Student: The target is a DUF433 domain-containing protein from Halobacteria: MSSTVQIVKTPDILHGKPRVEGTRVGVLQVGELVRQRQWSISEVADQLGLDDAQVRAATEYYDEHPELMDTLRAQKEARKRSVTQQSQAE

The starting antibody Fv is: VH: EVQLVESGGGLVQPGGSLRLSCAASGFFLVLFNIHWVRQAPGKGLEWVASIQLAEGYLYYADSVKGRFTISADTSKNTAYLQMNSLRAEDTAVYYCAREIFNKDSIDIALGYWGQGTLVTVSS VL: DIQMTQSPSSLSASVGDRVTITCRASQSIRNNPAWYQQKPGKAPKLLIYSTSRLQSGVPSRFSGSRSGTDFTLTISSLQPEDFATYYCQQDYTDPVTFGQGTKVEIK

Structure prediction before any mutation:
Amino acid sequence: MSSTVQIVKTPDILHGKPRVEGTRVGVLQVGELVRQRQWSISEVADQLGLDDAQVRAATEYYDEHPELMDTLRAQKEARKRSVTQQSQAE
Amino acid sequence: EVQLVESGGGLVQPGGSLRLSCAASGFFLVLFNIHWVRQAPGKGLEWVASIQLAEGYLYYADSVKGRFTISADTSKNTAYLQMNSLRAEDTAVYYCAREIFNKDSIDIALGYWGQGTLVTVSS
Amino acid sequence: DIQMTQSPSSLSASVGDRVTITCRASQSIRNNPAWYQQKPGKAPKLLIYSTSRLQSGVPSRFSGSRSGTDFTLTISSLQPEDFATYYCQQDYTDPVTFGQGTKVEIK
């Protein structure tokens, strides 16, 4: 089946990270659910308010870009530490 | 079904502290963005803080920055708002709210709200 | 920060009236805004998002529209359960901001 679902990067949405076009749902989040937590496509779609095709497109992109996903995951963890320290700094 | 239940409000003196809880059910907290919105008696809605757990971002209104800390315990499916150095102007009903996700929209709207918990800061 | 300025602050109307509430954004926010209804002692309820999209379960007498940076909530025929306070909200840029509210009262 030809996919009409695109993965896009837009600086002002999700800080430029890859996302399902037309949504604020990031590829990393979808891929982690499908591949790391082994949720079915339909469970992810139901939980995140997506179509199955959108989940498949995000998962495919996730599988095709493992180094990017590793980078984004590491940045997320570092970001959580940094923001916690900022919120304490008044 | 999606539900949010706030707790932890009460009467506290200026300079005091409270921790509010937002217990979530019907969805996994880690997947969604949670907001705290407050409403002073007889006044409008004021956004206070947000946690974007899927991405690890935290945001605060200028009026609370440095005094309030938003956090979550994903194992308990619960978000928290730690409120320190409380002032009279922090007196309000505090709501937690979850965004709707929309397969055809990038816009964010708060589709799910708890019933609120009252915080009164009074000498 | 983007300011959302609502008008009027309050209005009195009768059942069956057409009611219009306006929210002006301080800068372009495209079709971002949402609208909420709140009754006394209750949490806000989402009515409309992305300017004109009706939330599930909201009666079709509610509608939203845009002209430039002016956003409008319209109730085509006011019902007894519609007496409430209405808020607009943007999240086009951080931080999230709400309008100051419009109270709709029975005449």

Tutor: All structures and effects on binding here are computed, reflecting a model's judgment of the interface rather than any measurement.

Student: What does H:F101L do in the first round?

Tutor: H: and L: mark the antibody's heavy and light chains, each numbered sequentially, and target residues have no prefix. H:F101, in CDR-H3, packs against V25 and L48. With leucine, predicted affinity rises sharply, making this the current lead. Leucine keeps L48 and trades V25 for G49, while L:R30 gains a salt bridge to D12. A smaller hydrophobic side chain probably lets the loop settle better.

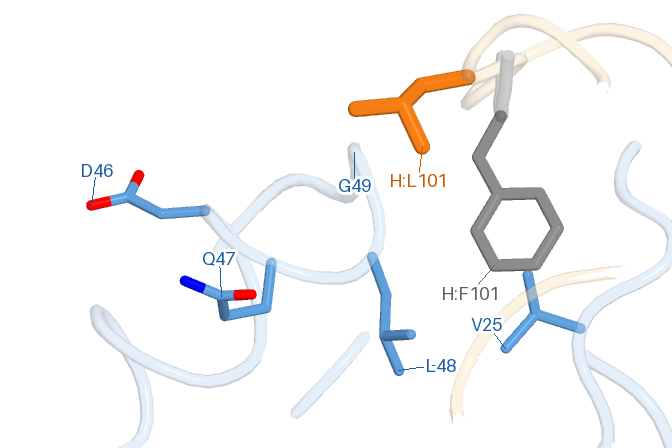
H:F101L is shown near V25, L48 and G49, with the old side chain gray, the new one orange and target residues blue. Only one of the repeated predictions is pictured each time, with dashes for its possible hydrogen bonds; the text counts only contacts that most of the models share.

Student: What about H:Y59N with H:I106L?

Tutor: H:Y59, in CDR-H2, packs and hydrogen-bonds with H15. H:I106, in CDR-H3, rests on I13, G22 and T23, and has a backbone hydrogen bond to R24. The pair ranks far worse. The model cannot place the antibody reliably, so there are no new contacts to interpret, and either edit could be responsible.

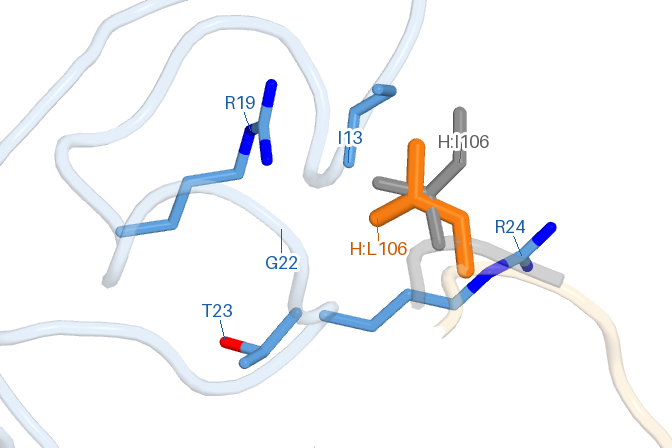
H:I106L is shown with I13, G22, T23 and R24.

Student: And H:V30E with H:S105T?

Tutor: H:V30, in CDR-H1, has no consistent target contact, while H:S105 shares a backbone hydrogen bond with G22. Together the edits are predicted to improve binding, and both enter the current lead. Glutamate forms a salt bridge with the helical residue R37, threonine keeps the G22 bond, and H:K103 gains a backbone bond to G49. The new charge pair is a plausible reason, though neither edit is tested alone.

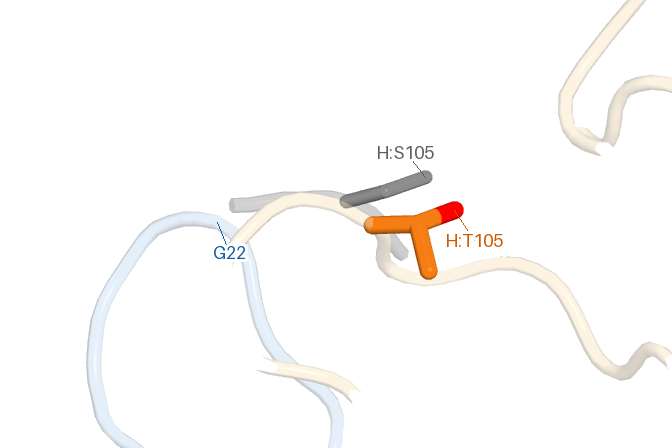
H:S105T is shown beside G22.

Student: How does H:K103P fare?

Tutor: This CDR-H3 lysine has backbone hydrogen bonds to G49 and Q54, packs against L50 and D51, and forms a salt bridge with D51. The predicted effect is strongly negative. Proline only grazes G22, T23, G49 and Q54. It has no positive charge or backbone NH and restricts the loop's shape, all of which could undo this anchor.

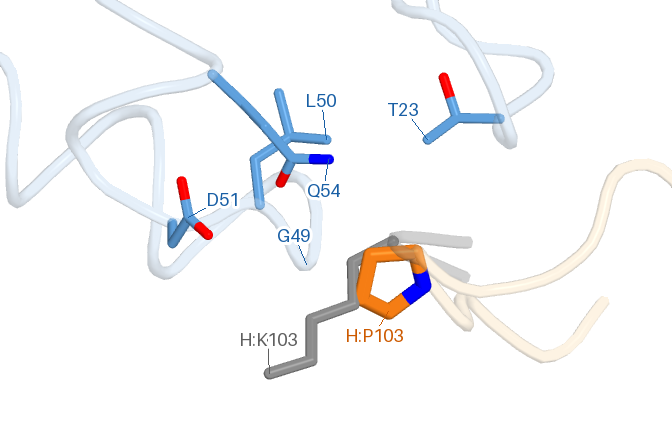
H:K103P is shown with G49, L50, D51 and Q54.

Student: What happens with H:D107K?

Tutor: H:D107, also in CDR-H3, only brushes R24. The design ranks far lower. Lysine finds no lasting contact, and both the H:K103 bond to G49 and the L:R30 salt bridge to D12 disappear. Reversing the charge near an arginine may disturb the loop and its neighbors.

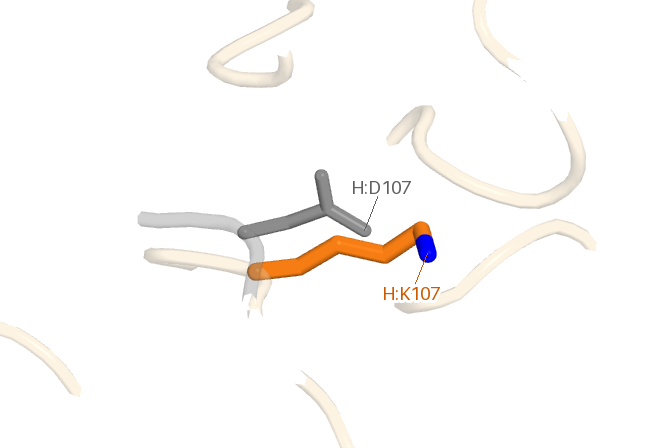
H:D107K is shown, with no target residue close enough to draw.

Student: What about H:Y59F?

Tutor: In the current lead, this tyrosine hydrogen-bonds to H15. Predicted affinity falls. Phenylalanine makes only glancing contact with H15, and H:A54 loses its packing on Q29. The edit removes just the hydroxyl, which suggests that its hydrogen bond helps position CDR-H2.

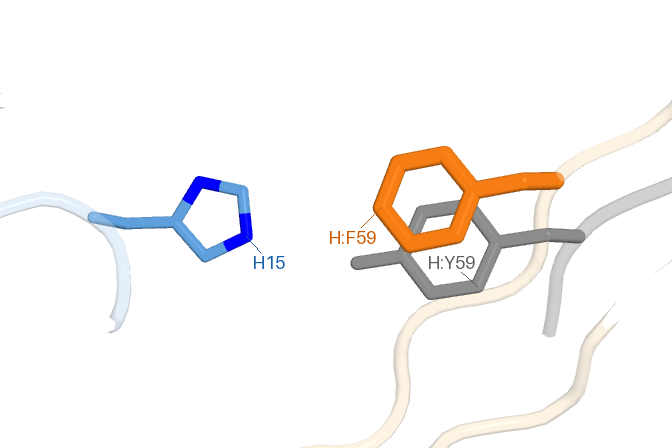
H:Y59F is shown beside H15.

Student: And H:N102Y with H:K103L?

Tutor: H:N102 lightly touches T23, L48 and G49, and H:K103 holds the stretch from G49 to Q54. The pair is predicted to impair binding severely. Tyrosine skims G22, while leucine packs on G49 and L50 without lysine's polar bonds. H:L31 gains packing on Q47, but H:T105 loses its G22 bond. Losing the D51 salt bridge may matter, as may the tyrosine's bulk.

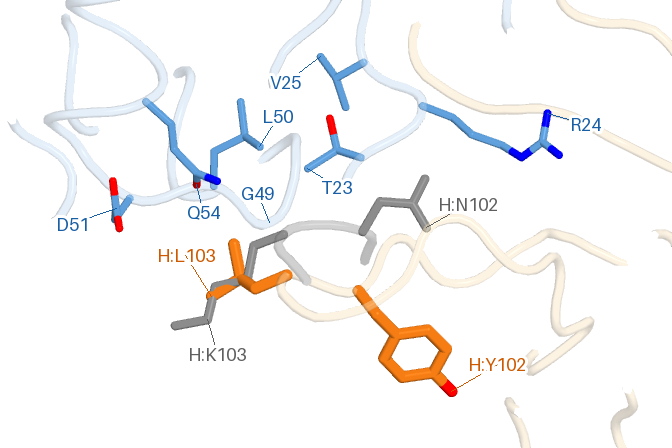
H:N102Y and H:K103L are shown with T23, G49, L50, D51 and Q54.

Student: What does L:N31D do?

Tutor: L:N31, in CDR-L1, makes only faint contact with R24. The variant ranks worse. Aspartate forms no stable pair with that arginine, and neighboring L:R30 loses its salt bridge to D12. Perhaps the added negative charge competes for L:R30 or repels D12.

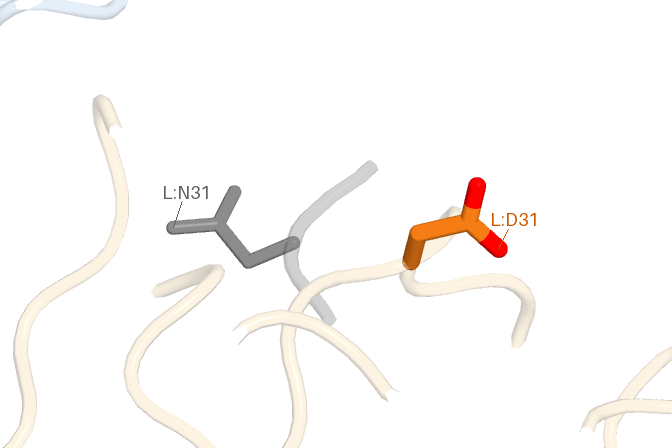
L:N31D is shown with the old binder laid onto the new pose and no target residue near enough to draw.

Student: How about L:Y92K?

Tutor: L:Y92, in CDR-L3, has no regular contact with the target. Predicted affinity is about unchanged, so the current lead stays. Lysine does form a salt bridge with D12, but L:R30 already pairs with that aspartate, so another partner may add little.

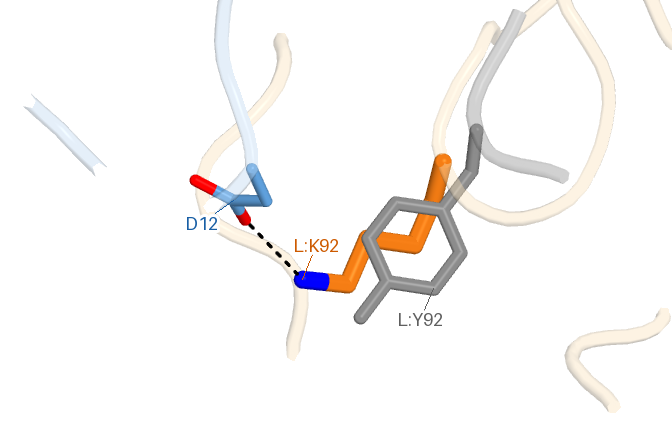
L:Y92K is shown beside D12.

Student: What about H:F32H with H:K103P?

Tutor: H:F32, in CDR-H1, just reaches Q47, and H:K103 bonds to G49, D51 and Q54. This combination ranks lower. Histidine stays at the fringe of Q47, while proline has no persistent target contact. Losing the lysine is the likely cause, given how proline fares alone.

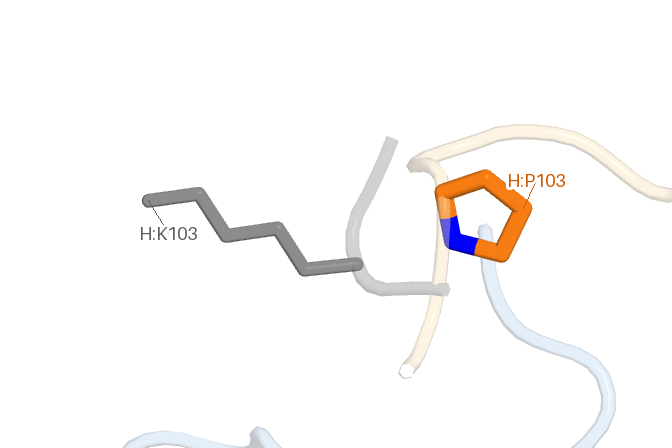
H:K103P is shown with the old binder laid onto the new pose and no target residue within drawing range.

Student: And H:F32H with H:L58R?

Tutor: H:F32 has that marginal Q47 contact, and H:L58, in CDR-H2, packs against V83. The predicted effect is positive, and both edits join the current lead. Histidine still only brushes Q47, arginine grazes Q86, S87 and E90, and H:E55 loses its packing on L14. These contacts do not explain the gain. Polar residues may suit these edge positions, but neither edit can take the credit alone.

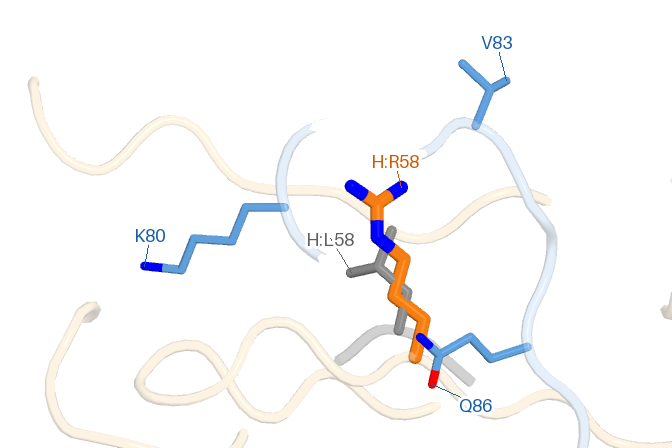
H:L58R is shown with K80, V83 and Q86.

Student: What does H:K103P do in this background?

Tutor: The lysine still has its D51 salt bridge and backbone bonds to G49 and Q54. Predicted affinity drops. Proline keeps only slight contacts, H:I106 loses its packing on G22, and L:R30 loses its packing on I13. The disturbance appears to spread beyond the edited residue.

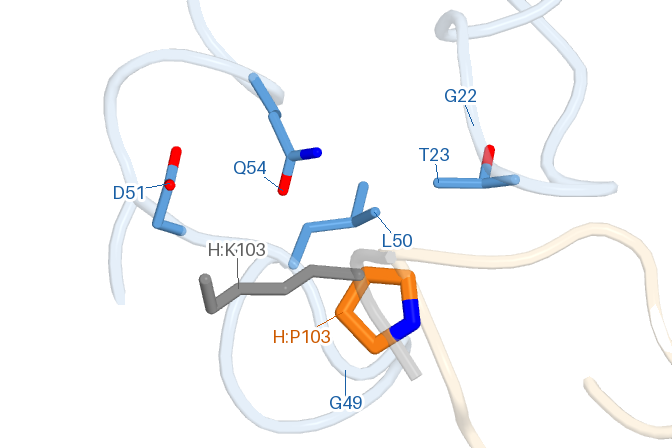
H:K103P is shown with G22, G49, D51 and Q54.

Student: What if H:K103P comes with H:I106T?

Tutor: H:K103 holds G49, D51 and Q54, while H:I106 lies against I13, G22 and T23 and bonds to R24. The design ranks far worse. Proline again merely skims the target. Threonine packs on I13, T23 and R24 but lacks the backbone bond, and L:R30 loses D12 and I13. A smaller, more polar residue at H:106 may compound the loss of lysine.

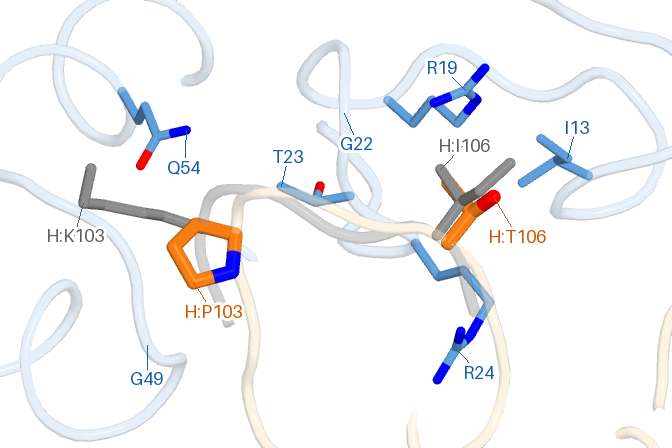
H:K103P and H:I106T are shown with I13, T23, R24, G49 and Q54.

Student: And H:K103P with L:D94L?

Tutor: The lysine has the same bonds, whereas L:D94, in CDR-L3, has no sustained target contact. Predicted affinity falls steeply. The pose shifts, with proline packing on G49 and leucine finding no steady partner. H:L31 loses its backbone bond to Q29, and L:R30 loses D12 and I13. Any contribution from L:D94L is probably indirect.

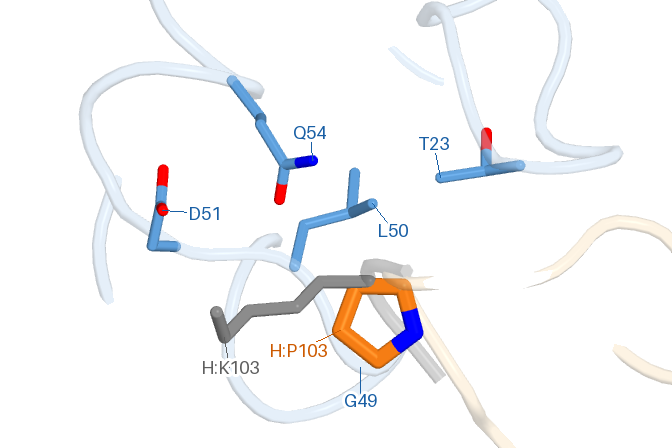
H:K103P is shown with T23, G49, D51 and Q54.

Student: How does L:Y92K fare on the current lead?

Tutor: The tyrosine still has no consistent partner on the target. The variant ranks about the same and is not kept. Here lysine makes no lasting contact either, and L:R30 loses its packing on I13. This position seems peripheral with either residue.

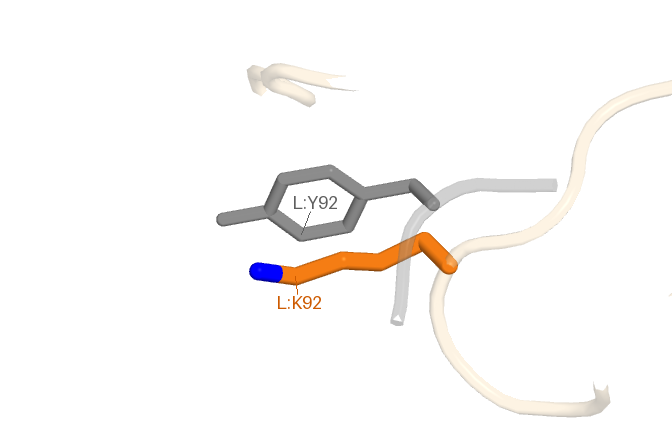
L:Y92K is shown, with no target residue near enough to include.

Student: Which design is best overall?

Tutor: The round 11 design, carrying H:V30E, H:F32H, H:L58R, H:F101L and H:S105T, ranks far better than the start and has a confidently predicted interface: VH: EVQLVESGGGLVQPGGSLRLSCAASGFFLELHNIHWVRQAPGKGLEWVASIQLAEGYRYYADSVKGRFTISADTSKNTAYLQMNSLRAEDTAVYYCAREILNKDTIDIALGYWGQGTLVTVSS VL: DIQMTQSPSSLSASVGDRVTITCRASQSIRNNPAWYQQKPGKAPKLLIYSTSRLQSGVPSRFSGSRSGTDFTLTISSLQPEDFATYYCQQDYTDPVTFGQGTKVEIK

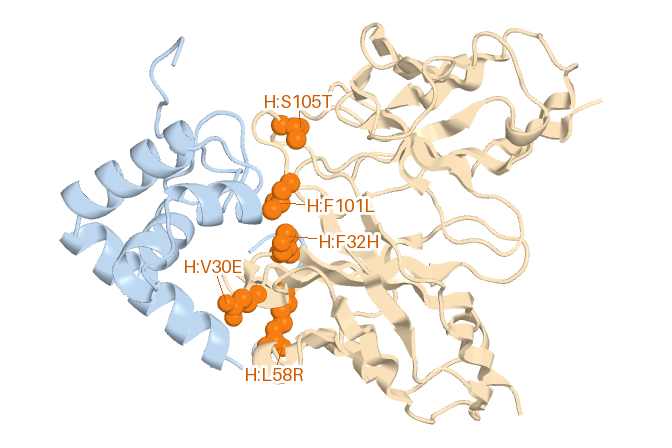
The final complex is shown with the target pale blue, the binder pale orange and side chains that differ from the start as orange spheres.

Student: What does this target want from a binder?

Tutor: The predictions favor a CDR-H3 that grips the target's loops. That means a compact hydrophobic leucine at H:101 against L48, lysine at H:103 for D51, isoleucine at H:106 against I13, G22 and T23, and backbone bonds to G22, R24, G49 and Q54.

Around it, they favor the H:Y59 hydroxyl for H15, arginine at L:30 for D12 and, less certainly, glutamate at H:30 for R37. Hydrophobic H:F28 and H:L31 cover W39, while H:E55 and H:Y57 engage R79, though these positions are never varied.

They disfavor proline at H:103, a positive charge at H:107, a negative charge at L:31 and loss of the hydroxyl at H:59. An extra lysine near D12, at L:92, brings no predicted benefit.